# Reviewing a minibinder against a Paenibacillus CBM6 domain

The binder covers an exposed strand edge on a CBM6 domain-containing protein from Paenibacillus, along with the neighboring sheet and loops. Its third strand pairs with that edge, while its first helix rests on an adjacent loop. All structures and binding outcomes here come from calculation, with none measured in an experiment.

Target sequence: MAFSASVISLEGGGTIELYLDDPAGLFIGSLPVPAANGPEQQLELRTEISGAVGIHDLYLVFKGNTGSELFKLDSWRFIEK

Starting binder, 79 residues: ETEAERAERERRRAAYEALKAKGLAPEPPPLEEGPGVFSAAILDEDGKLIAKFKVSPESLKDLIIPKSGLTILARRFRQ

Folding the sequences together gives this model.
């Protein structure tokens, strides 16, 4: 099972961390977002996840470098396998 | 997990719990509100709430994740 996001990269890049039920709860995966080196690019990114079965609260926690805008999140979805 | 990673996770949890105690934490919208809706919160580096709002699929594409502080989006889902 995977988490997929469409992002628009910006200077900072970063990471989207995925947690269930609490932003410091069960870690189920992370999605690295590359920094743009030049013009903005729309990227489709995915990462494998585990433990996301049933009804849960999904928390996306955004981390990145200081001093820069990280990225834009355009859309997201789960991908079943 | 390093000590730095553990300390960061604990700091994030403390900031979230403080927001919950004040009734300001993002709460996931009900499943019925539609696909792709998030509750969003943006905290500064001291853990203070800067903004709280809902993000629809139309608004998500315009959301710029800020360079500092902590951004959290929350939604309920069924898998």
């Amino acid at each position: 099972m995977a988490f997929s996001a469409s992002v628009i990269s910006l200077e900072g890049g970063g990471t989207i961390e995925l947690y269930l039920d609490d932003p410091a709860g069960l870690f189920i995966g992370s999605l690295p977002v590359p920094a743009a080196n030049g013009p903005e690019q729309q990227l489709e990114l995915r990462t494998e996840i585990s433990g996301a079965v049933g009804i849960h609260d999904l928390y996306l926690v955004f981390k990145g470098n200081t001093g820069s805008e990280l990225f834009k999140l355009d859309s997201w979805r789960f991908i079943e396998k | 997990e390093t000590e730095a990673e553990r300390a960061e996770r604990e700091r994030r949890r403390a900031a979230y719990e403080a927001l919950k105690a004040k009734g300001l934490a993002p709460e996931p919208p009900p499943l019925e509100e539609g696909p792709g809706v998030f509750s969003a919160a943006i905290l500064d580096e001291d853990g203070k709430l800067i903004a709280k709002f809902k993000v629809s699929p139309e608004s998500l594409k315009d959301l710029i994740i800020p360079k500092s502080g902590l951004t959290i989006l929350a939604r309920r889902f069924r898998q």

Each design is made from the working design, the best so far, and compared with it. Replacements are always in the binder.

## Design 1: F38P

F38, in the binder's first strand, packs against target L60 and W76. Proline here is predicted to weaken binding, and no reliable pose emerges. Lacking a backbone NH, it probably disrupts the strand.

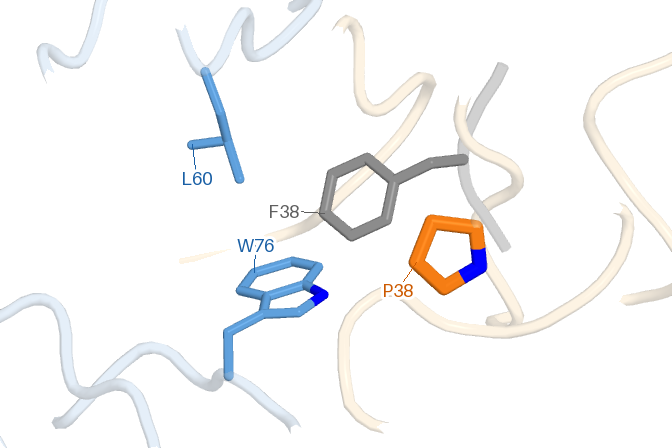
F38P laid onto the earlier pose near target L60 and W76, with the old side chain gray, the new one orange and target residues blue. Throughout, dashed lines are the polar contacts of just the one model drawn; the text counts only contacts that most of the models share.

## Design 2: R12E

R12, on the first helix, hydrogen-bonds to target Y19 and the P23 backbone, touches V61 and lies near the like-charged K63. The calculation disfavors glutamate and cannot place the binder with confidence. Arginine's reach and hydrogen-bond donors may outweigh any repulsion from the lysine.

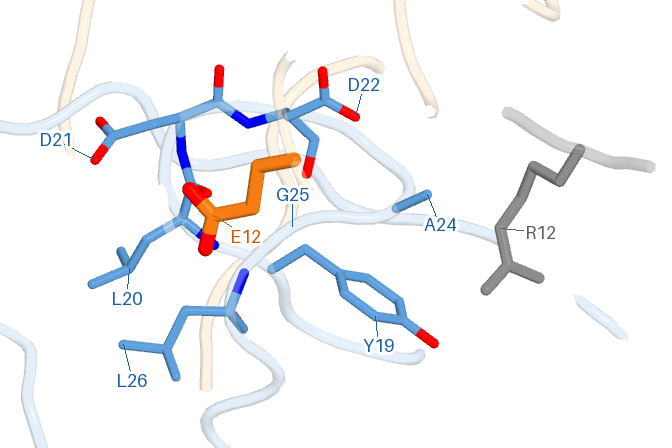
R12E overlaid on the earlier pose, near target Y19, D21, D22 and A24.

## Design 3: Y16W

Y16, also on the first helix, lies against target P23 and Y59 and hydrogen-bonds to the latter. With tryptophan, predicted binding is greatly improved. W16 keeps both packing partners without the hydrogen bond, suggesting that a broad aromatic face matters more here. Binder K20 gains a salt bridge to target D22, while binder R12 loses its bond to target Y19. This becomes the working design.

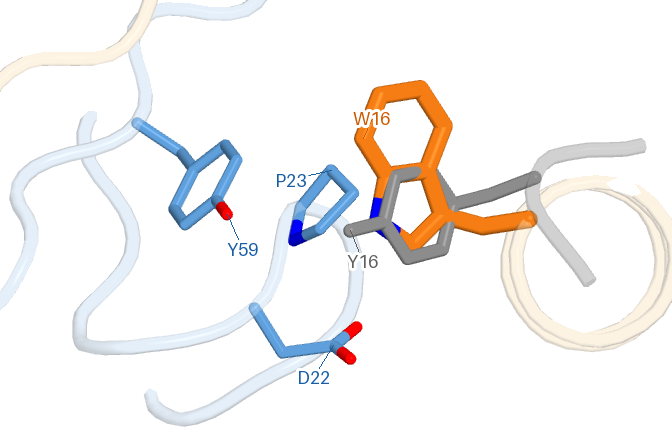
Y16W with target D22, P23 and Y59.

## Design 4: W16F, F77Y, R78K

Binder W16 covers target P23 and Y59. In the third strand, F77 sits in a pocket including target L20, A52, L58 and F78, and R78 touches target I55. The combination is strongly disfavored by the calculation, and its pose is uncertain. The smaller ring at 16 or a hydroxyl in the greasy pocket could be responsible, but neither is isolated.

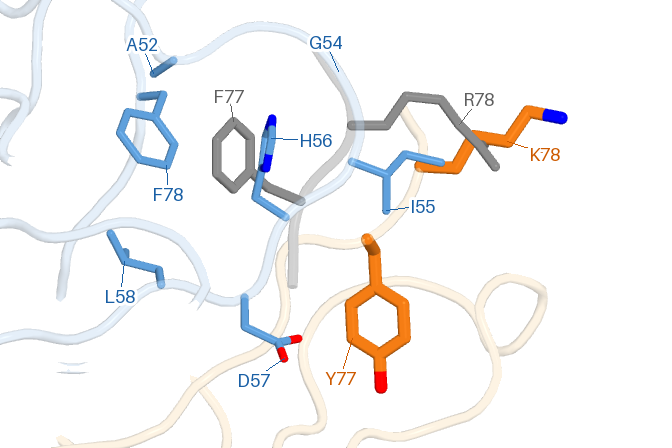
F77Y and R78K among target A52, I55, L58 and F78.

## Design 5: F77N

Besides filling its pocket, binder F77 pairs its backbone with target H56. Asparagine is predicted to weaken binding. The binder shifts, N77 makes no lasting target contact, and binder W16 leaves target Y59. A small polar side chain probably cannot anchor this end of the strand.

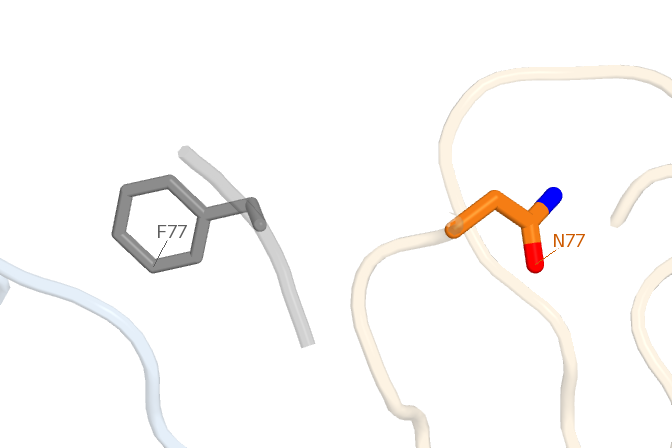
F77N with the old binder laid onto the new pose, and no target residue near enough to draw.

## Design 6: R12G, A74H, R76P

Binder R12 bonds to the target P23 backbone. On the third strand, A74 touches target Y59, and R76 meets target I55 and forms a salt bridge with D57. Predicted binding is sharply reduced, with no dependable pose. Glycine may loosen the helix, histidine may crowd the tyrosine, and proline may break the strand.

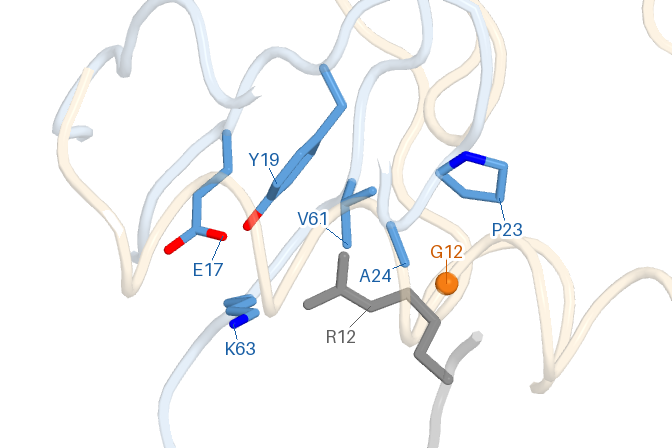
R12G superimposed on the earlier pose, near target Y19, P23, V61 and K63.

## Design 7: K67F, A74M, F77H

Binder loop residue K67 rests on target G67 and S68, A74 on target Y59, and F77 in the hydrophobic pocket. These replacements are predicted to weaken binding greatly, leaving the placement unresolved. A more polar ring at 77 would fit the result of design 5, though the other changes may contribute.

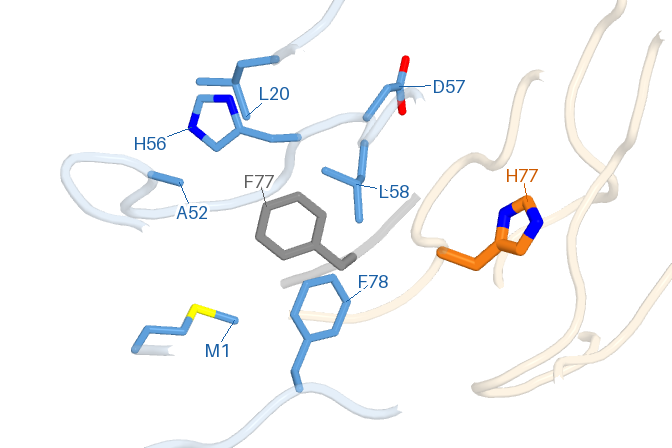
F77H laid onto the earlier pose, among target L20, A52, L58 and F78.

## Design 8: P28K, I65W, R78L

In the binder's loops, P28 touches target D57, and I65 packs against target F62, L70 and F71, pairing its backbone with the last two. Binder R78 lies on target I55. The calculation strongly disfavors the set and finds no convincing pose. Tryptophan may be too bulky at 65, but it is not tested alone.

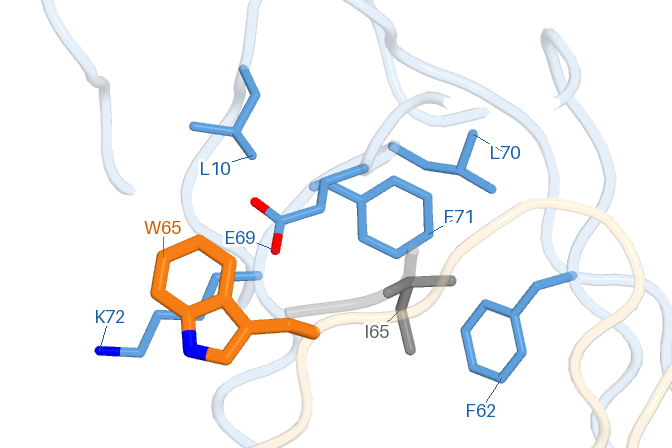
I65W beside target F62, L70 and F71.

## Design 9: E17A, F38V, I64V

Binder E17, on the first helix, sits near the like-charged target D22. Binder F38 touches target L60 and W76, and loop residue I64 touches target E69 and K72. Together the replacements are predicted to strengthen binding.

A17 has no steady target contact, V38 retains W76, and V64 keeps both partners. Binder L63 gains a backbone bond to target L73, and binder L70 reaches target K63, while the K20 salt bridge from design 3 disappears. Less repulsion and better seating are both plausible, and no single replacement can be credited. All three carry into the working design.

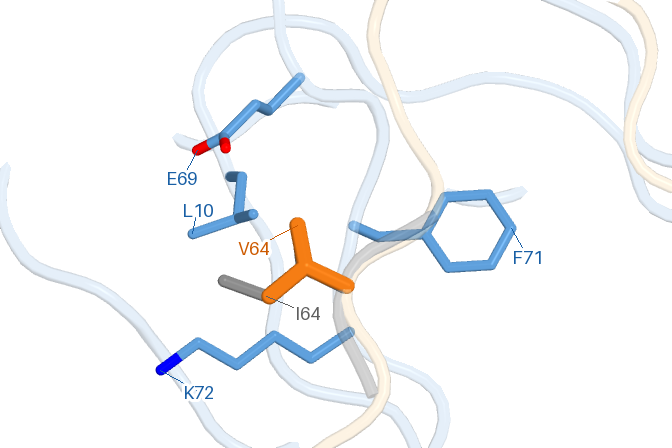
I64V with target L10, E69, F71 and K72.

## Design 10: R78I

Binder R78 contacts only target I55. Isoleucine is strongly disfavored by the calculation. It still touches I55, but binder L70 and R76 lose their packing on target K63 and D57, respectively. The local contact does not explain so large a change.

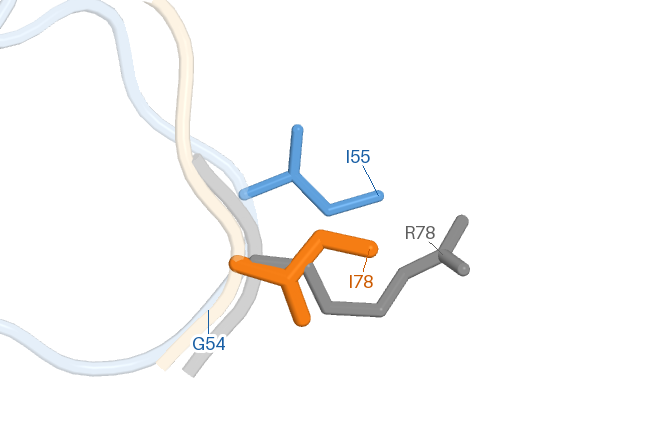
R78I next to target G54 and I55.

## Design 11: R75I

In the third strand, R75 pairs its backbone with target L58 and lies against target W76. With isoleucine, predicted binding is reduced. I75 keeps both contacts and adds target F3, L60 and F78, yet binder I72 and R76 lose packing on target Y59 and D57. The extra hydrophobic contact may come at the cost of the strand's fit elsewhere.

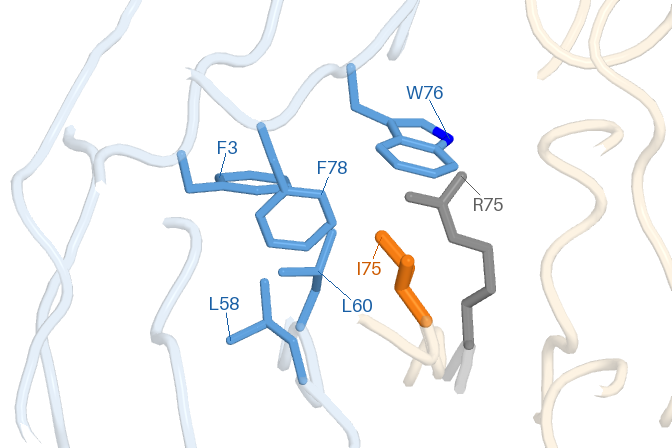
I75, from R75I, amid target F3, L58, L60, W76 and F78.

## Design 12: P28H, L73M, R75L

Binder P28 touches target D57, and binder R75 touches target W76. Binder L73, in the third strand, pairs with target L60 and packs on F62. The trio is predicted to weaken binding substantially, and no trustworthy pose results. Losing arginine at 75 may contribute, as design 11 suggests.

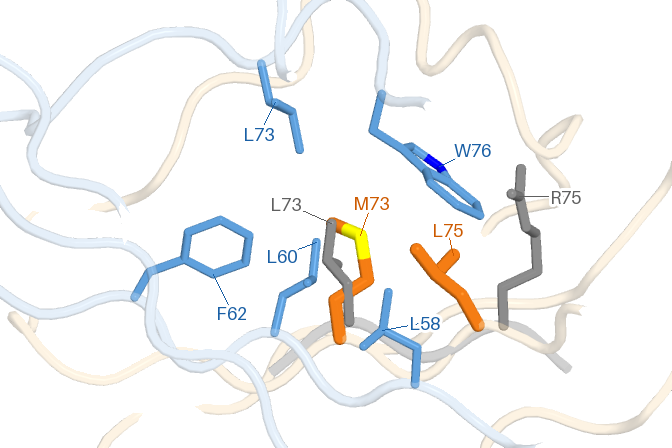
L73M and R75L near target L58, L60, F62 and W76.

## Design 13: Q79I

The binder's terminal Q79 touches target M1, A52 and F78, hydrogen-bonds to E80 and pairs its backbone with G54. Isoleucine greatly reduces predicted binding. It keeps the backbone bond and reaches target V53, but loses E80 and F78, while binder F77 slips off target A52. This position seems to need a long polar side chain.

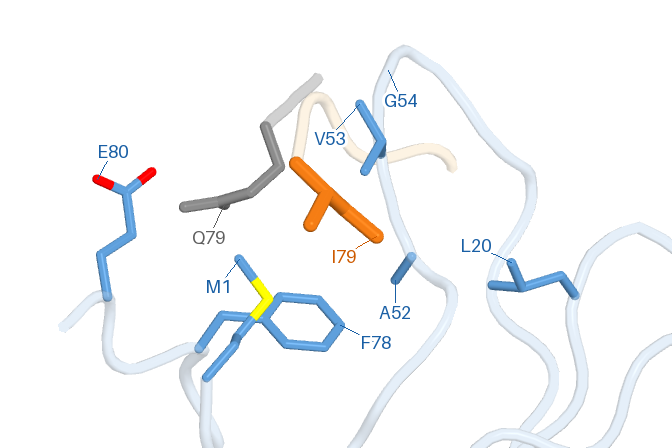
Q79I near target M1, A52, V53, F78 and E80.

## Design 14: E8K

In the working design, E8 on the first helix forms a salt bridge with target K63. The calculation strongly disfavors lysine. K8 finds no stable partner, and binder L70 also loses target K63. Turning an attraction into a repulsion is the likely cause.

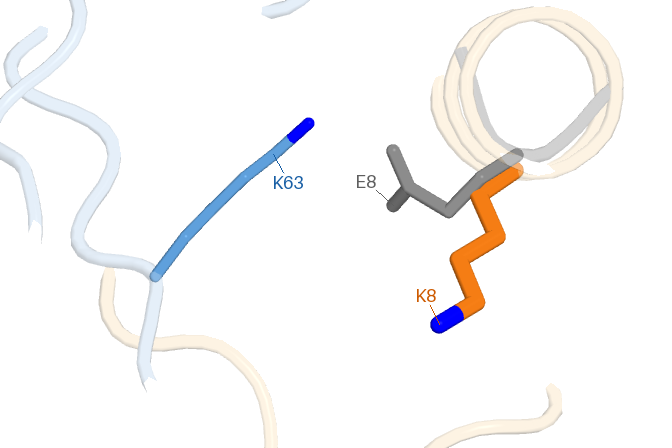
E8K and target K63.

## Design 15: R12H

Binder R12 now forms a salt bridge with target E17 as well as bonding to the P23 backbone. Histidine is predicted to weaken binding severely, and the pose becomes unreliable. Shorter and mostly neutral, it probably cannot serve both partners.

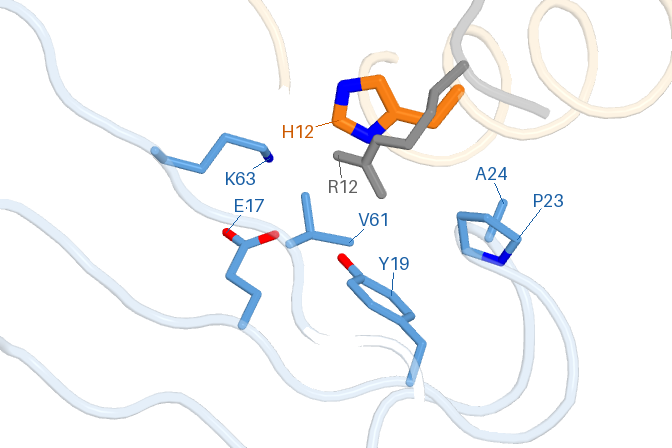
R12H overlaid on the earlier pose, near target E17, Y19, P23 and K63.

## Design 16: T71V

T71, in the third strand, packs against target F62 and pairs with its backbone. Despite valine's similar shape, predicted binding is much reduced. V71 keeps both interactions, but binder L63, L70 and R76 lose the contacts gained in design 9. Threonine's hydroxyl may help organize the binder, though its target contacts do not show why.

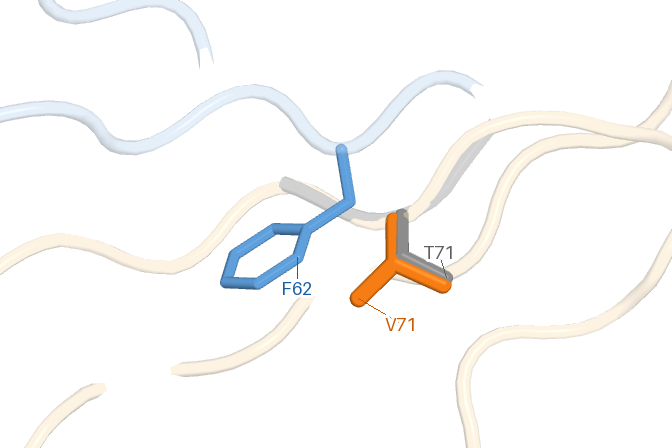
T71V against target F62.

## Design 17: W16Y, L70M, Q79S

Binder W16 covers target P23 and Y59, third-strand L70 touches target V61 and K63, and binder Q79 bonds to target E80. This set is heavily disfavored by the calculation and yields no well-defined pose. Undoing design 3 probably costs something, but the effects cannot be separated.

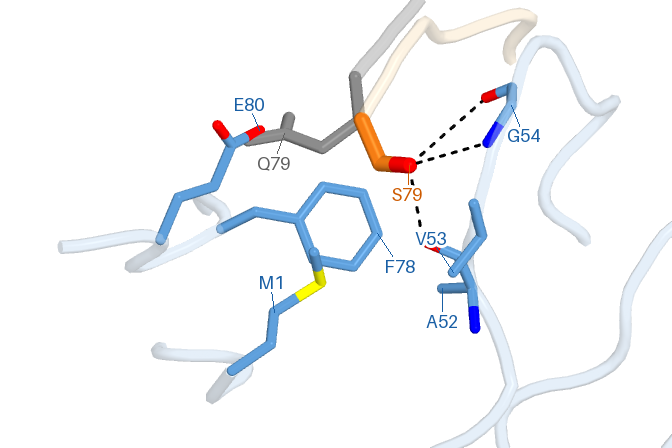
Q79S near target M1, A52, G54 and E80.

## Design 18: E8D, T71L, Q79S

Binder E8 pairs with target K63, binder T71 with target F62, and binder Q79 with target G54 and E80. Predicted binding is greatly reduced. D8 keeps the salt bridge and L71 keeps F62, while S79 bonds to the target backbone at A52 and G54 but loses E80. Binder L63 and I65 each lose a backbone bond. The changes at 71 and 79 are plausible causes, since both positions also suffer from single replacements.

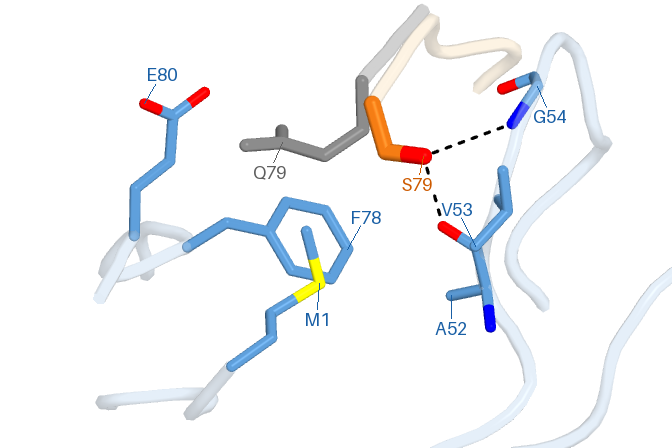
Q79S with target A52, V53, G54, F78 and E80.

## The resulting design

Design 9 is the best overall. It carries Y16W, E17A, F38V and I64V, has a confidently modelled interface, and is predicted to bind much more strongly than the start.

Final binder: ETEAERAERERRRAAWAALKAKGLAPEPPPLEEGPGVVSAAILDEDGKLIAKFKVSPESLKDLVIPKSGLTILARRFRQ

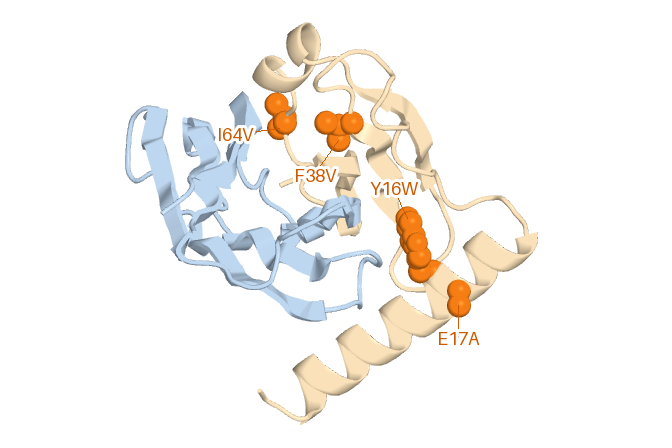
The final complex, with the target pale blue, the binder pale orange and side chains that differ from the start as orange spheres.

## What the target wants

The predictions favor a binder strand that pairs through positions 71, 73, 75 and 77 with target F62, L60, L58 and H56. Along it, they favor phenylalanine at 77 in the hydrophobic pocket, threonine at 71, arginine at 75 and 78, and glutamine at 79 reaching target E80.

On the helix, they favor tryptophan at 16 over target P23 and Y59, arginine at 12 between target E17 and the P23 backbone, and an acid at 8 facing target K63. Alanine at 17 and valines at 38 and 64 are supported only as a group.

The calculations argue against proline in the strands, a small polar residue at 77, and charge reversal at 8 or 12. They also warn against making the paired strand greasier: single hydrophobic replacements at 71, 75, 78 and 79 all reduce predicted binding, even when they add contacts.